The target is a Knr4/Smi1-like domain-containing protein from Corynebacterium.

Target sequence: MINLEDFAGFEDSYAFGKGSRLREIEAGFAEAPAWLPEDFKYLFTQCDRWALVGVEMFSPLPVPYSPDRRALTLNAEFHEDYPGHDDLFAAGEMGDNDYLVLQYVEDAVMCGYFNTEDEEWFGKKFPSLTAWAYACLKANGDPSV

Starting antibody Fv, each chain numbered sequentially: VH: QVQLQQSGAELVKPGASVKLSCKASGYSLFIFYIYWVKQRPGQGLEWIGEINTFLNRKNFNEKFKSKATLTVDKSSSTAYMQLSSLTSEDSAVYYCTRWDDGEYWGQGTLVTVSA VL: DIQMTQSPASLSVSVGETVTITCRASENIKDLVAWYQQKQGKSPQLLVYAASYLYDGVPSRFSGSGSGTQYSLKINSLQSEDFGSYYCQHWSRNTRTFGGGTKLEIK

A model of the two together, with the target as the first chain:
Amino acid sequence: MINLEDFAGFEDSYAFGKGSRLREIEAGFAEAPAWLPEDFKYLFTQCDRWALVGVEMFSPLPVPYSPDRRALTLNAEFHEDYPGHDDLFAAGEMGDNDYLVLQYVEDAVMCGYFNTEDEEWFGKKFPSLTAWAYACLKANGDPSV
Amino acid sequence: QVQLQQSGAELVKPGASVKLSCKASGYSLFIFYIYWVKQRPGQGLEWIGEINTFLNRKNFNEKFKSKATLTVDKSSSTAYMQLSSLTSEDSAVYYCTRWDDGEYWGQGTLVTVSA
Amino acid sequence: DIQMTQSPASLSVSVGETVTITCRASENIKDLVAWYQQKQGKSPQLLVYAASYLYDGVPSRFSGSGSGTQYSLKINSLQSEDFGSYYCQHWSRNTRTFGGGTKLEIK
Repeated sequence: MINLEDFAGFEDSYAFGKGSRLREIEAGFAEAPAWLPEDFKYLFTQCDRWALVGVEMFSPLPVPYSPDRRALTLNAEFHEDYPGHDDLFAAGEMGDNDYLVLQYVEDAVMCGYFNTEDEEWFGKKFPSLTAWAYACLKANGDPSV
Repeated sequence: QVQLQQSGAELVKPGASVKLSCKASGYSLFIFYIYWVKQRPGQGLEWIGEINTFLNRKNFNEKFKSKATLTVDKSSSTAYMQLSSLTSEDSAVYYCTRWDDGEYWGQGTLVTVSA
Repeated sequence: DIQMTQSPASLSVSVGETVTITCRASENIKDLVAWYQQKQGKSPQLLVYAASYLYDGVPSRFSGSGSGTQYSLKINSLQSEDFGSYYCQHWSRNTRTFGGGTKLEIK
């Protein structure tokens, strides 16, 4: 699980807001894949917005400062634009229309960067969103370069 | 308190260029989308484009891709829009807007293109 | 390109009346609609986002509704400070399209 207080002094971490109630967050992910991991789903009990190392995470709820960046809405667009990737969930956006993605594989969830032009991974894969986040902290930046 | 202070009115000749500024106070500008909006006198709003330097991302309305150049100077917390090859159709008020824990608009900059 | 057709272009109404402004999209825009108010000489201000969510500090007499290609902003019991122009806007990841606007005038 990610504790945002661990990132409070990290220069490339930006968290805003106090988060939403658990019930509202669960409703915002009600139509999400059942495999969606808890470390991503419950991130937004701690904040309304989080950006880490050039990645902005997608919220389950429409919030005032990002009114149309709801996770399920953006994932509907992602799967329309990149069919054949039903095992992926776009967890955050990056430059050049690339994404941070979660991938369901054999009852585990991997995390990594997805290049939309080539429709393939780039950089290092991580065994969870949590692993990716703390690797950023340890590397003091992007851990896959 | 977040405030967006835009540069003053511009009177310019056709064919010239102009560079408009949008200075933020209160928060770092580079982690947010900065949006630019055009409004001709007595007419509606048009989205020009947006920039987010933290994400290394720019988006433009296709109508403005060759007209507008967007940049951000991180050290001064100032966003810029340069408009090139000005015509009378470019005479308008130009707004910058930023999203944070709320919605914030600049006061607008009037550009008048006159021979 | 998604087109946003807003109606009416103008409307004359009295204080206390209920007003409905509509916006039609050229395709299903999945509730990705915001509504703005602009008073003369001022910058626009957000009223409603994601079709039906009221922005913080906006009076409860404002409400948004709709789905698919048809969206509406409703103002119950119009107040004198509500006169001005109103705009819908479609938001997608890569585009931001305004409607043509509705000028709301005192009768």

Every structure and change in binding described here is predicted rather than measured.

What does heavy-chain Leu55Phe do? It ranks worse. This CDR-H2 leucine lies against target Gly54, Val55 and Glu56, and its backbone hydrogen-bonds to that of Gly95. With phenylalanine no reliable pose emerges, so the ring may fit this site poorly.

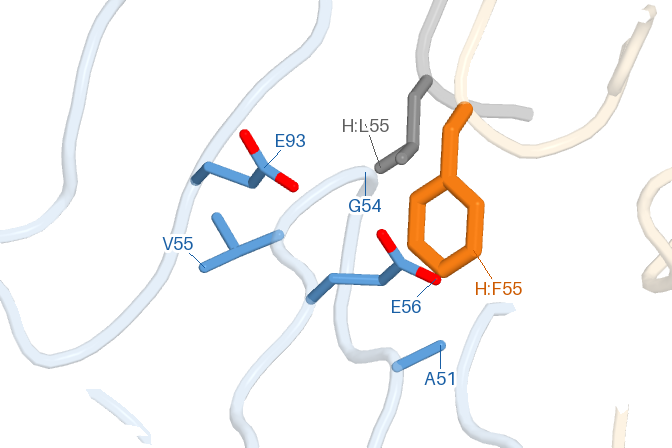
Heavy-chain Leu55Phe near target Gly54, Val55 and Glu56, with the old side chain gray, the new one orange and target residues blue. Throughout, dashed lines are the polar contacts of just the one model drawn; the description keeps to bonds found in a majority of the models.

What about heavy-chain Leu55Arg + light-chain Tyr49Leu? This variant is expected to be a far weaker binder. The framework tyrosine rests on target Pro62, Val63 and Pro64, so both replacements disturb existing packing. The resulting pose is too uncertain to apportion blame.

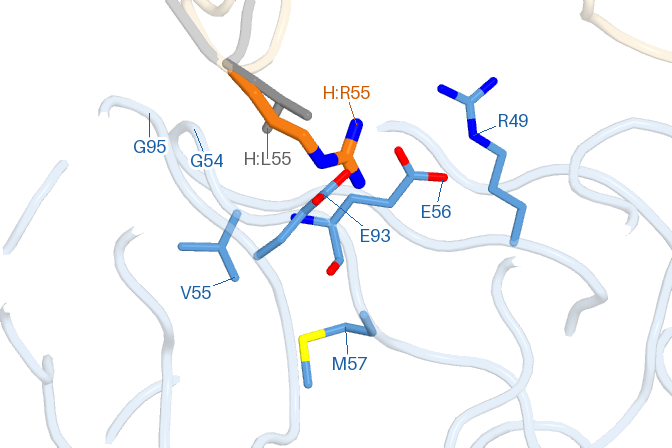
Heavy-chain Leu55Arg, laid onto the baseline's pose, near target Val55, Glu56 and Glu93.

How does heavy-chain Asp100Asn + light-chain Tyr49Asp fare? It ranks far worse, with no dependable pose. The CDR-H3 aspartate only grazes target Phe16 and Tyr65. Putting a charge against the nonpolar Pro62–Pro64 stretch seems the likelier problem, though neither replacement is tested alone.

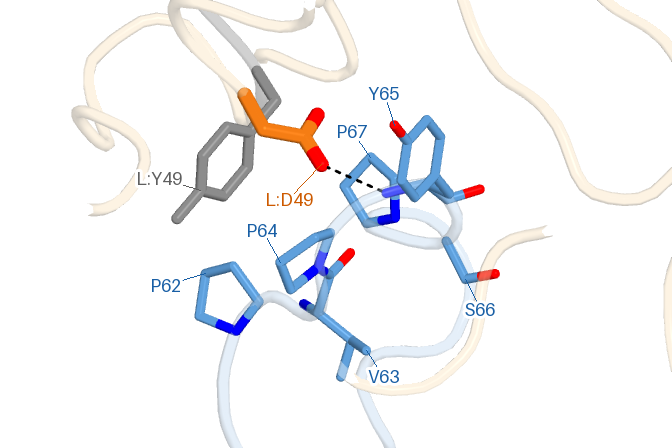
Light-chain Tyr49Asp beside target Pro62, Val63 and Pro64.

What happens with heavy-chain Phe54Tyr + light-chain Tyr53Arg? The pair is predicted to stabilize the complex and becomes the baseline. Heavy-chain Tyr54 keeps the ring's packing on target Tyr14, Ala51 and Gly54, while adding hydrogen bonds to Asp12 and the backbone of Val53 and Gly54. Light-chain Arg53 leans on target Pro62 as its predecessor did, and heavy-chain Leu55 loses touch with target Gly54. The added hydroxyl plausibly explains the gain, but its effect is not isolated.

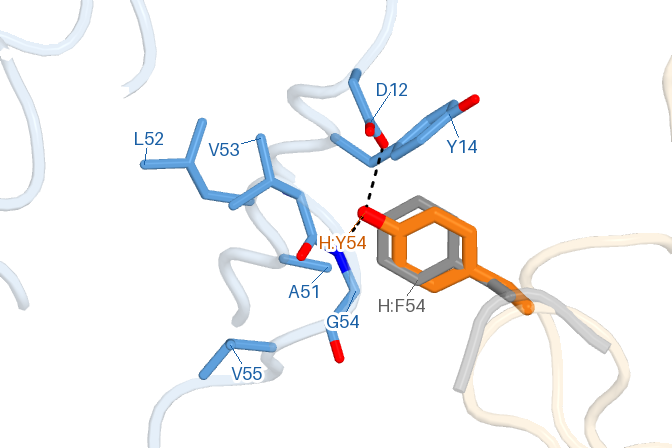
Heavy-chain Phe54Tyr among target Asp12, Tyr14, Ala51, Val53 and Gly54.

What does light-chain Tyr49Arg do by itself? It is expected to hurt badly. The tyrosine covers target Val63 and Pro64, whereas arginine yields no trustworthy pose. A flexible, charged side chain is probably a poor substitute for a flat ring on this nonpolar surface.

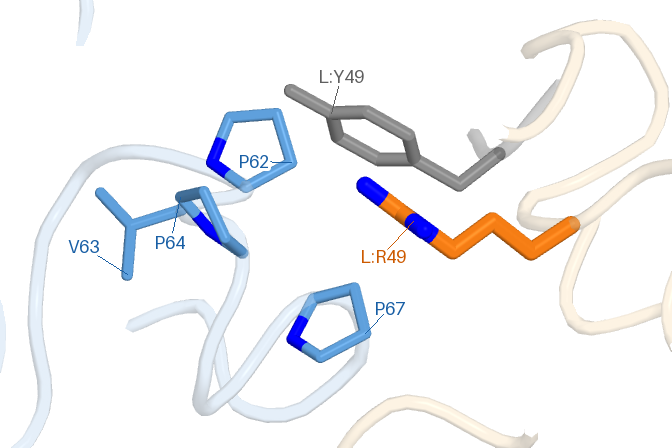
Light-chain Tyr49Arg next to target Val63 and Pro64.

Where does heavy-chain Tyr54Glu + light-chain Ala50Gln land? It ranks far worse, and its placement is uncertain. Glutamate removes the ring from target Tyr14 and could bring a negative charge near Asp12. Glutamine may also crowd target Pro62, where the small CDR-L2 alanine sat.

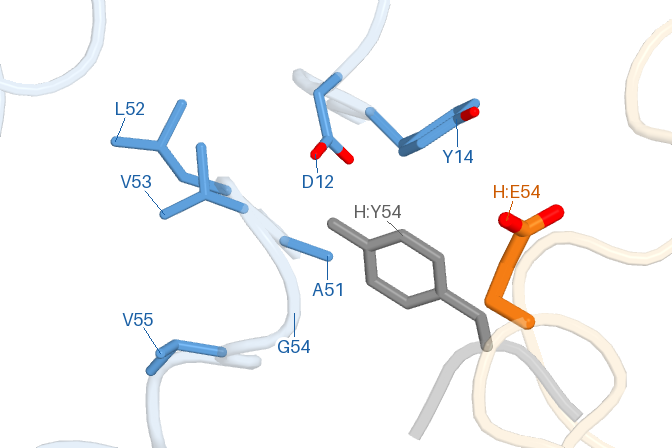
Heavy-chain Tyr54Glu, laid onto the baseline's pose, near target Asp12 and Tyr14.

What follows from heavy-chain Leu55Ala? It is predicted to be very harmful. Leucine now packs on target Glu56 and Glu93, but alanine only brushes Gly95. Neighboring heavy-chain Tyr54 picks up packing on target Val53, yet loses Tyr14 and its hydrogen bonds to the target backbone. The leucine therefore seems to brace its neighbor as well as fill space.

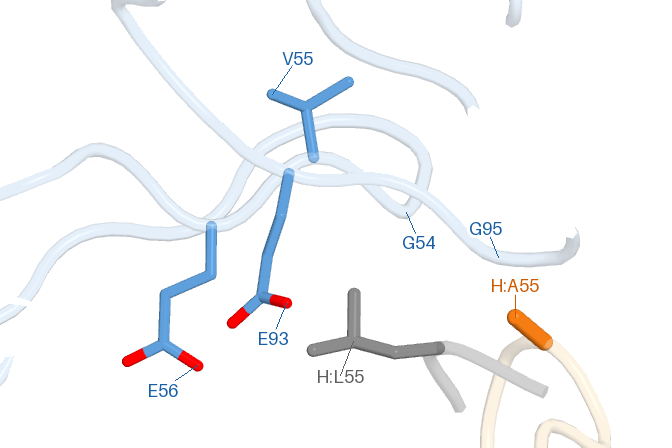
Heavy-chain Leu55Ala near target Glu56, Glu93 and Gly95.

How does heavy-chain Asp100Gly + light-chain Leu32Tyr compare? It is expected to be a weaker binder. Glycine gives up the aspartate's faint contacts. In CDR-L1, leucine's packing on target Pro67 and Asp68 gives way to tyrosine's packing and hydrogen bonds with Arg70 and Thr73. The new contacts look favorable and do not readily explain the decline.

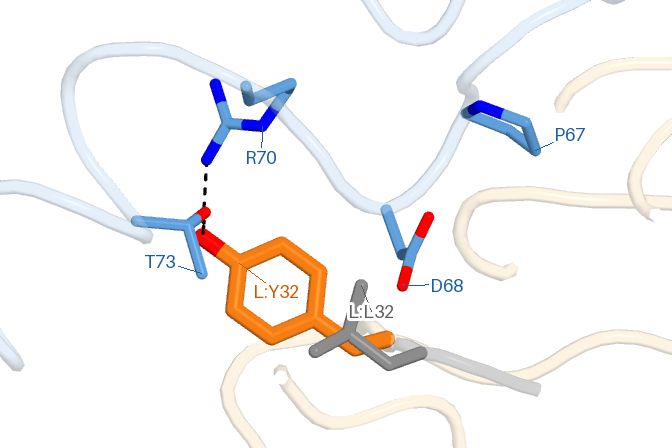
Light-chain Leu32Tyr with target Pro67, Asp68, Arg70 and Thr73.

And heavy-chain Leu55Ser + Asp100Tyr? Together they are predicted to destabilize the complex greatly, leaving no clear pose. Serine, like alanine, is probably too small to replace leucine against target Glu56 and Glu93. The tyrosine's contribution, near target Phe16 and Tyr65, is unknown.

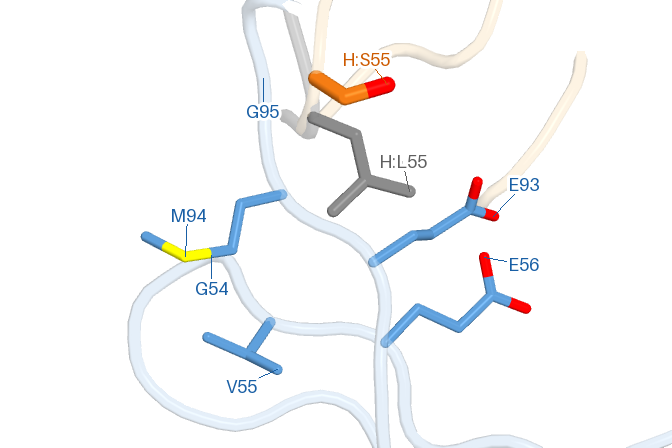
Heavy-chain Leu55Ser near target Glu56 and Glu93.

What comes of heavy-chain Tyr35Glu + light-chain Tyr55Arg? The variant ranks worse. Heavy-chain position 35 loses its glancing contact with target Arg69, and glutamate finds no lasting partner. Light-chain position 55 shifts from target Pro64 to Tyr65, which light-chain Leu46 now also touches, while heavy-chain Leu55 slips off target Glu56. The lost packing may outweigh the new.

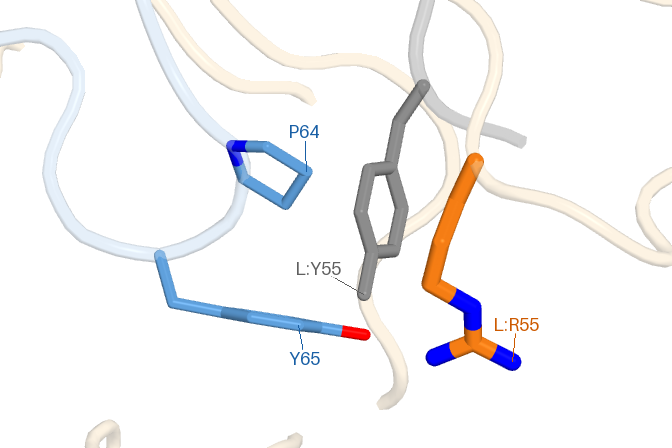
Light-chain Tyr55Arg beside target Pro64 and Tyr65.

What of heavy-chain Ile31Phe + light-chain Leu32Tyr? This pair is expected to hurt severely. The CDR-H1 isoleucine nestles against target Tyr14 and Phe16, its backbone hydrogen-bonded to Arg49. No convincing pose remains. Since light-chain Tyr32 allowed one earlier, crowding by the phenylalanine is a reasonable suspicion.

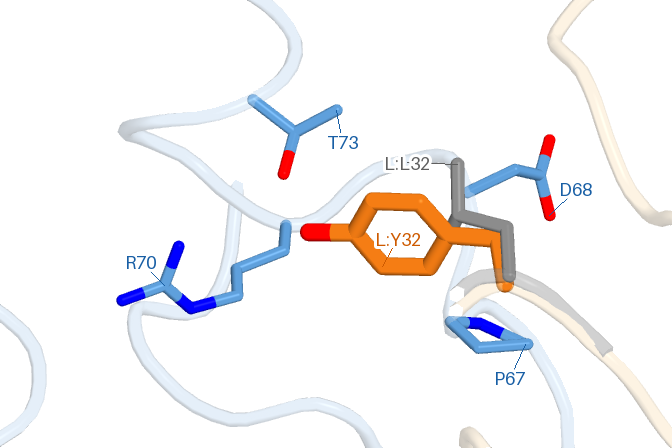
Light-chain Leu32Tyr, laid onto the baseline's pose, near target Pro67, Asp68, Arg70 and Thr73.

How about heavy-chain Tyr54Phe + light-chain Tyr49Trp? It ranks far worse, without a settled pose. The reversion removes the hydroxyl available to target Asp12, but the starting design holds a pose with that phenylalanine. This suggests that tryptophan, although aromatic, fits poorly on target Val63 and Pro64.

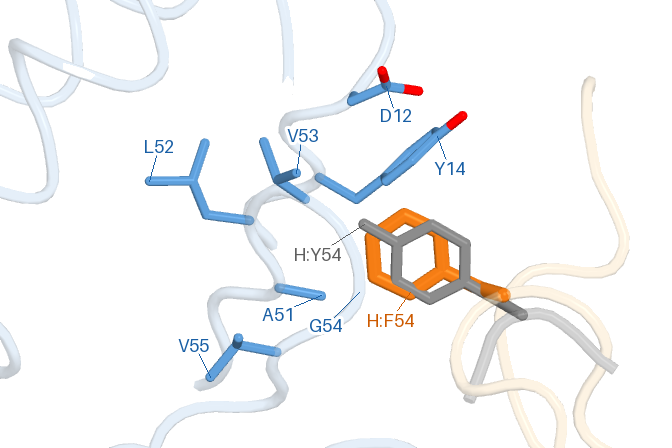
Heavy-chain Tyr54Phe near target Asp12, Tyr14 and Ala51.

What does heavy-chain Asp100Gly + light-chain Trp91Gln bring? It is expected to be a far stronger binder and becomes the baseline. Glycine merely skims target Phe16. In CDR-L3, tryptophan packed on target Pro67, and glutamine reaches both Pro67 and Tyr65. Target Tyr65 also gains packing from heavy-chain Tyr35 and a hydrogen bond from light-chain Arg96 to its backbone, although light-chain Arg93 loses its salt bridge to target Glu93.

Perhaps the smaller side chains let target Tyr65 settle between the antibody chains. The same glycine appeared in a variant that ranked worse, which points toward glutamine or the combination without separating them.

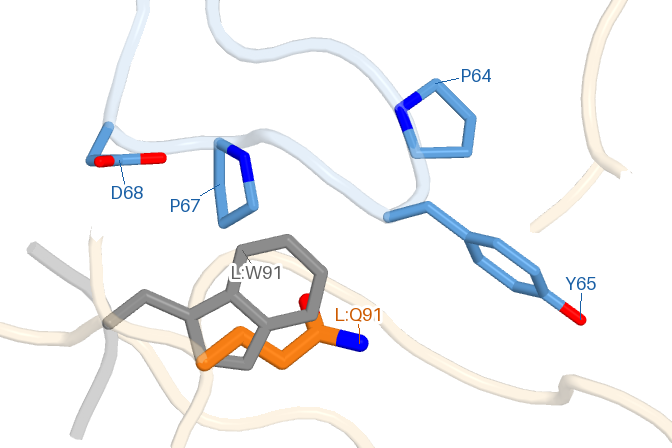
Light-chain Trp91Gln beside target Tyr65 and Pro67.

What is the effect of heavy-chain Phe32Thr? It is predicted to be helpful and is carried forward. Threonine keeps this CDR-H1 position's contact with target Phe16, so a ring appears unnecessary. Light-chain Arg93 also gains packing on target Leu74. That hints at a small shift in fit, but the local contacts offer no clear explanation.

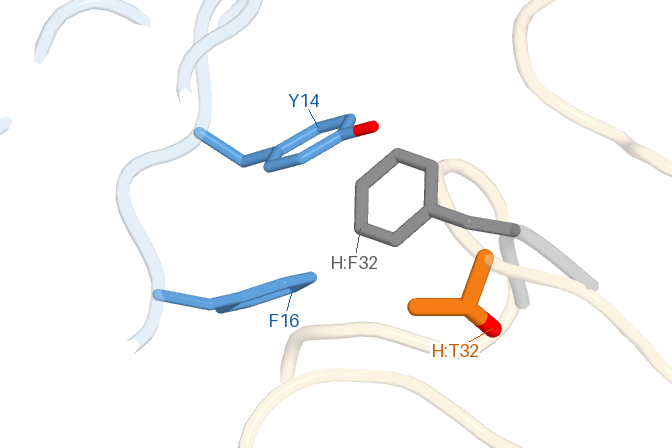
Heavy-chain Phe32Thr near target Tyr14 and Phe16.

What happens with light-chain Arg93Tyr + Arg96Leu? The variant ranks far worse, so the baseline stays. Light-chain Arg93 forms salt bridges with target Asp68 and Glu77 despite the nearby positive Arg69. Tyrosine still packs on target Asp68 and Arg69 and bonds to Asp68 through its backbone, but cannot pair charges.

Light-chain Leu96 loses arginine's hydrogen bond and most of its contact with target Tyr65, which also parts from heavy-chain Tyr33, Trp47 and Glu50. New hydrogen bonds to that tyrosine from heavy-chain Glu103 and light-chain Gln91 apparently fail to compensate.

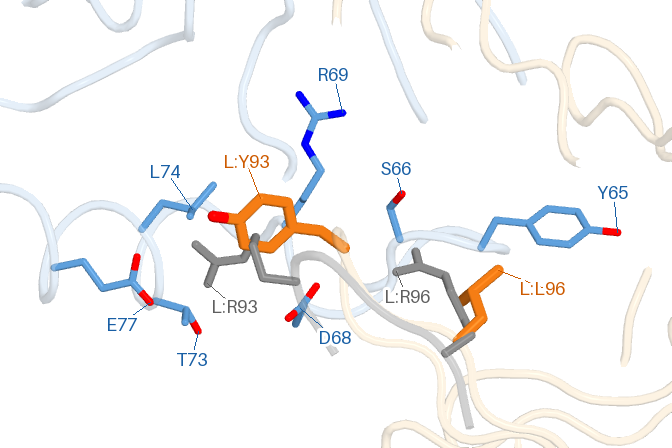
Light-chain Arg93Tyr + Arg96Leu with target Tyr65, Asp68, Arg69 and Glu77.

The best design carries heavy-chain Phe32Thr + Phe54Tyr + Asp100Gly and light-chain Tyr53Arg + Trp91Gln. It ranks far better than the start and has a confidently modelled interface.

Final sequence: VH: QVQLQQSGAELVKPGASVKLSCKASGYSLFITYIYWVKQRPGQGLEWIGEINTYLNRKNFNEKFKSKATLTVDKSSSTAYMQLSSLTSEDSAVYYCTRWGDGEYWGQGTLVTVSA VL: DIQMTQSPASLSVSVGETVTITCRASENIKDLVAWYQQKQGKSPQLLVYAASRLYDGVPSRFSGSGSGTQYSLKINSLQSEDFGSYYCQHQSRNTRTFGGGTKLEIK

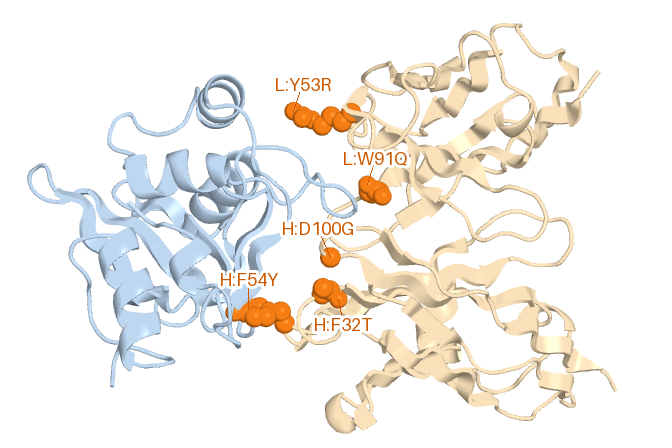
The final complex, with the target pale blue, the binder pale orange and side chains that differ from the start as orange spheres.

So what does this target want? The predictions favor enclosing its Tyr65, with packing from heavy-chain Tyr33, Tyr35 and Trp99 and hydrogen bonds from heavy-chain Trp47 and Glu50. Light-chain Gln91 and Arg96 complete that pocket, and a positive light-chain Arg93 suits the target's acidic Asp68 and Glu77.

They also favor a hydroxyl-bearing ring at heavy-chain 54 for target Asp12 and Tyr14, braced by a mid-sized nonpolar leucine at 55. Modest side chains at heavy-chain 31 and 32 suit target Tyr14 and Phe16, and light-chain tyrosines 49 and 55 suit target Val63 and Pro64.

The predictions argue against shrinking or enlarging heavy-chain Leu55, replacing light-chain Tyr49, and removing light-chain Arg93 and Arg96 together. Much of this evidence comes from paired replacements, so it supports the combinations more firmly than their individual members.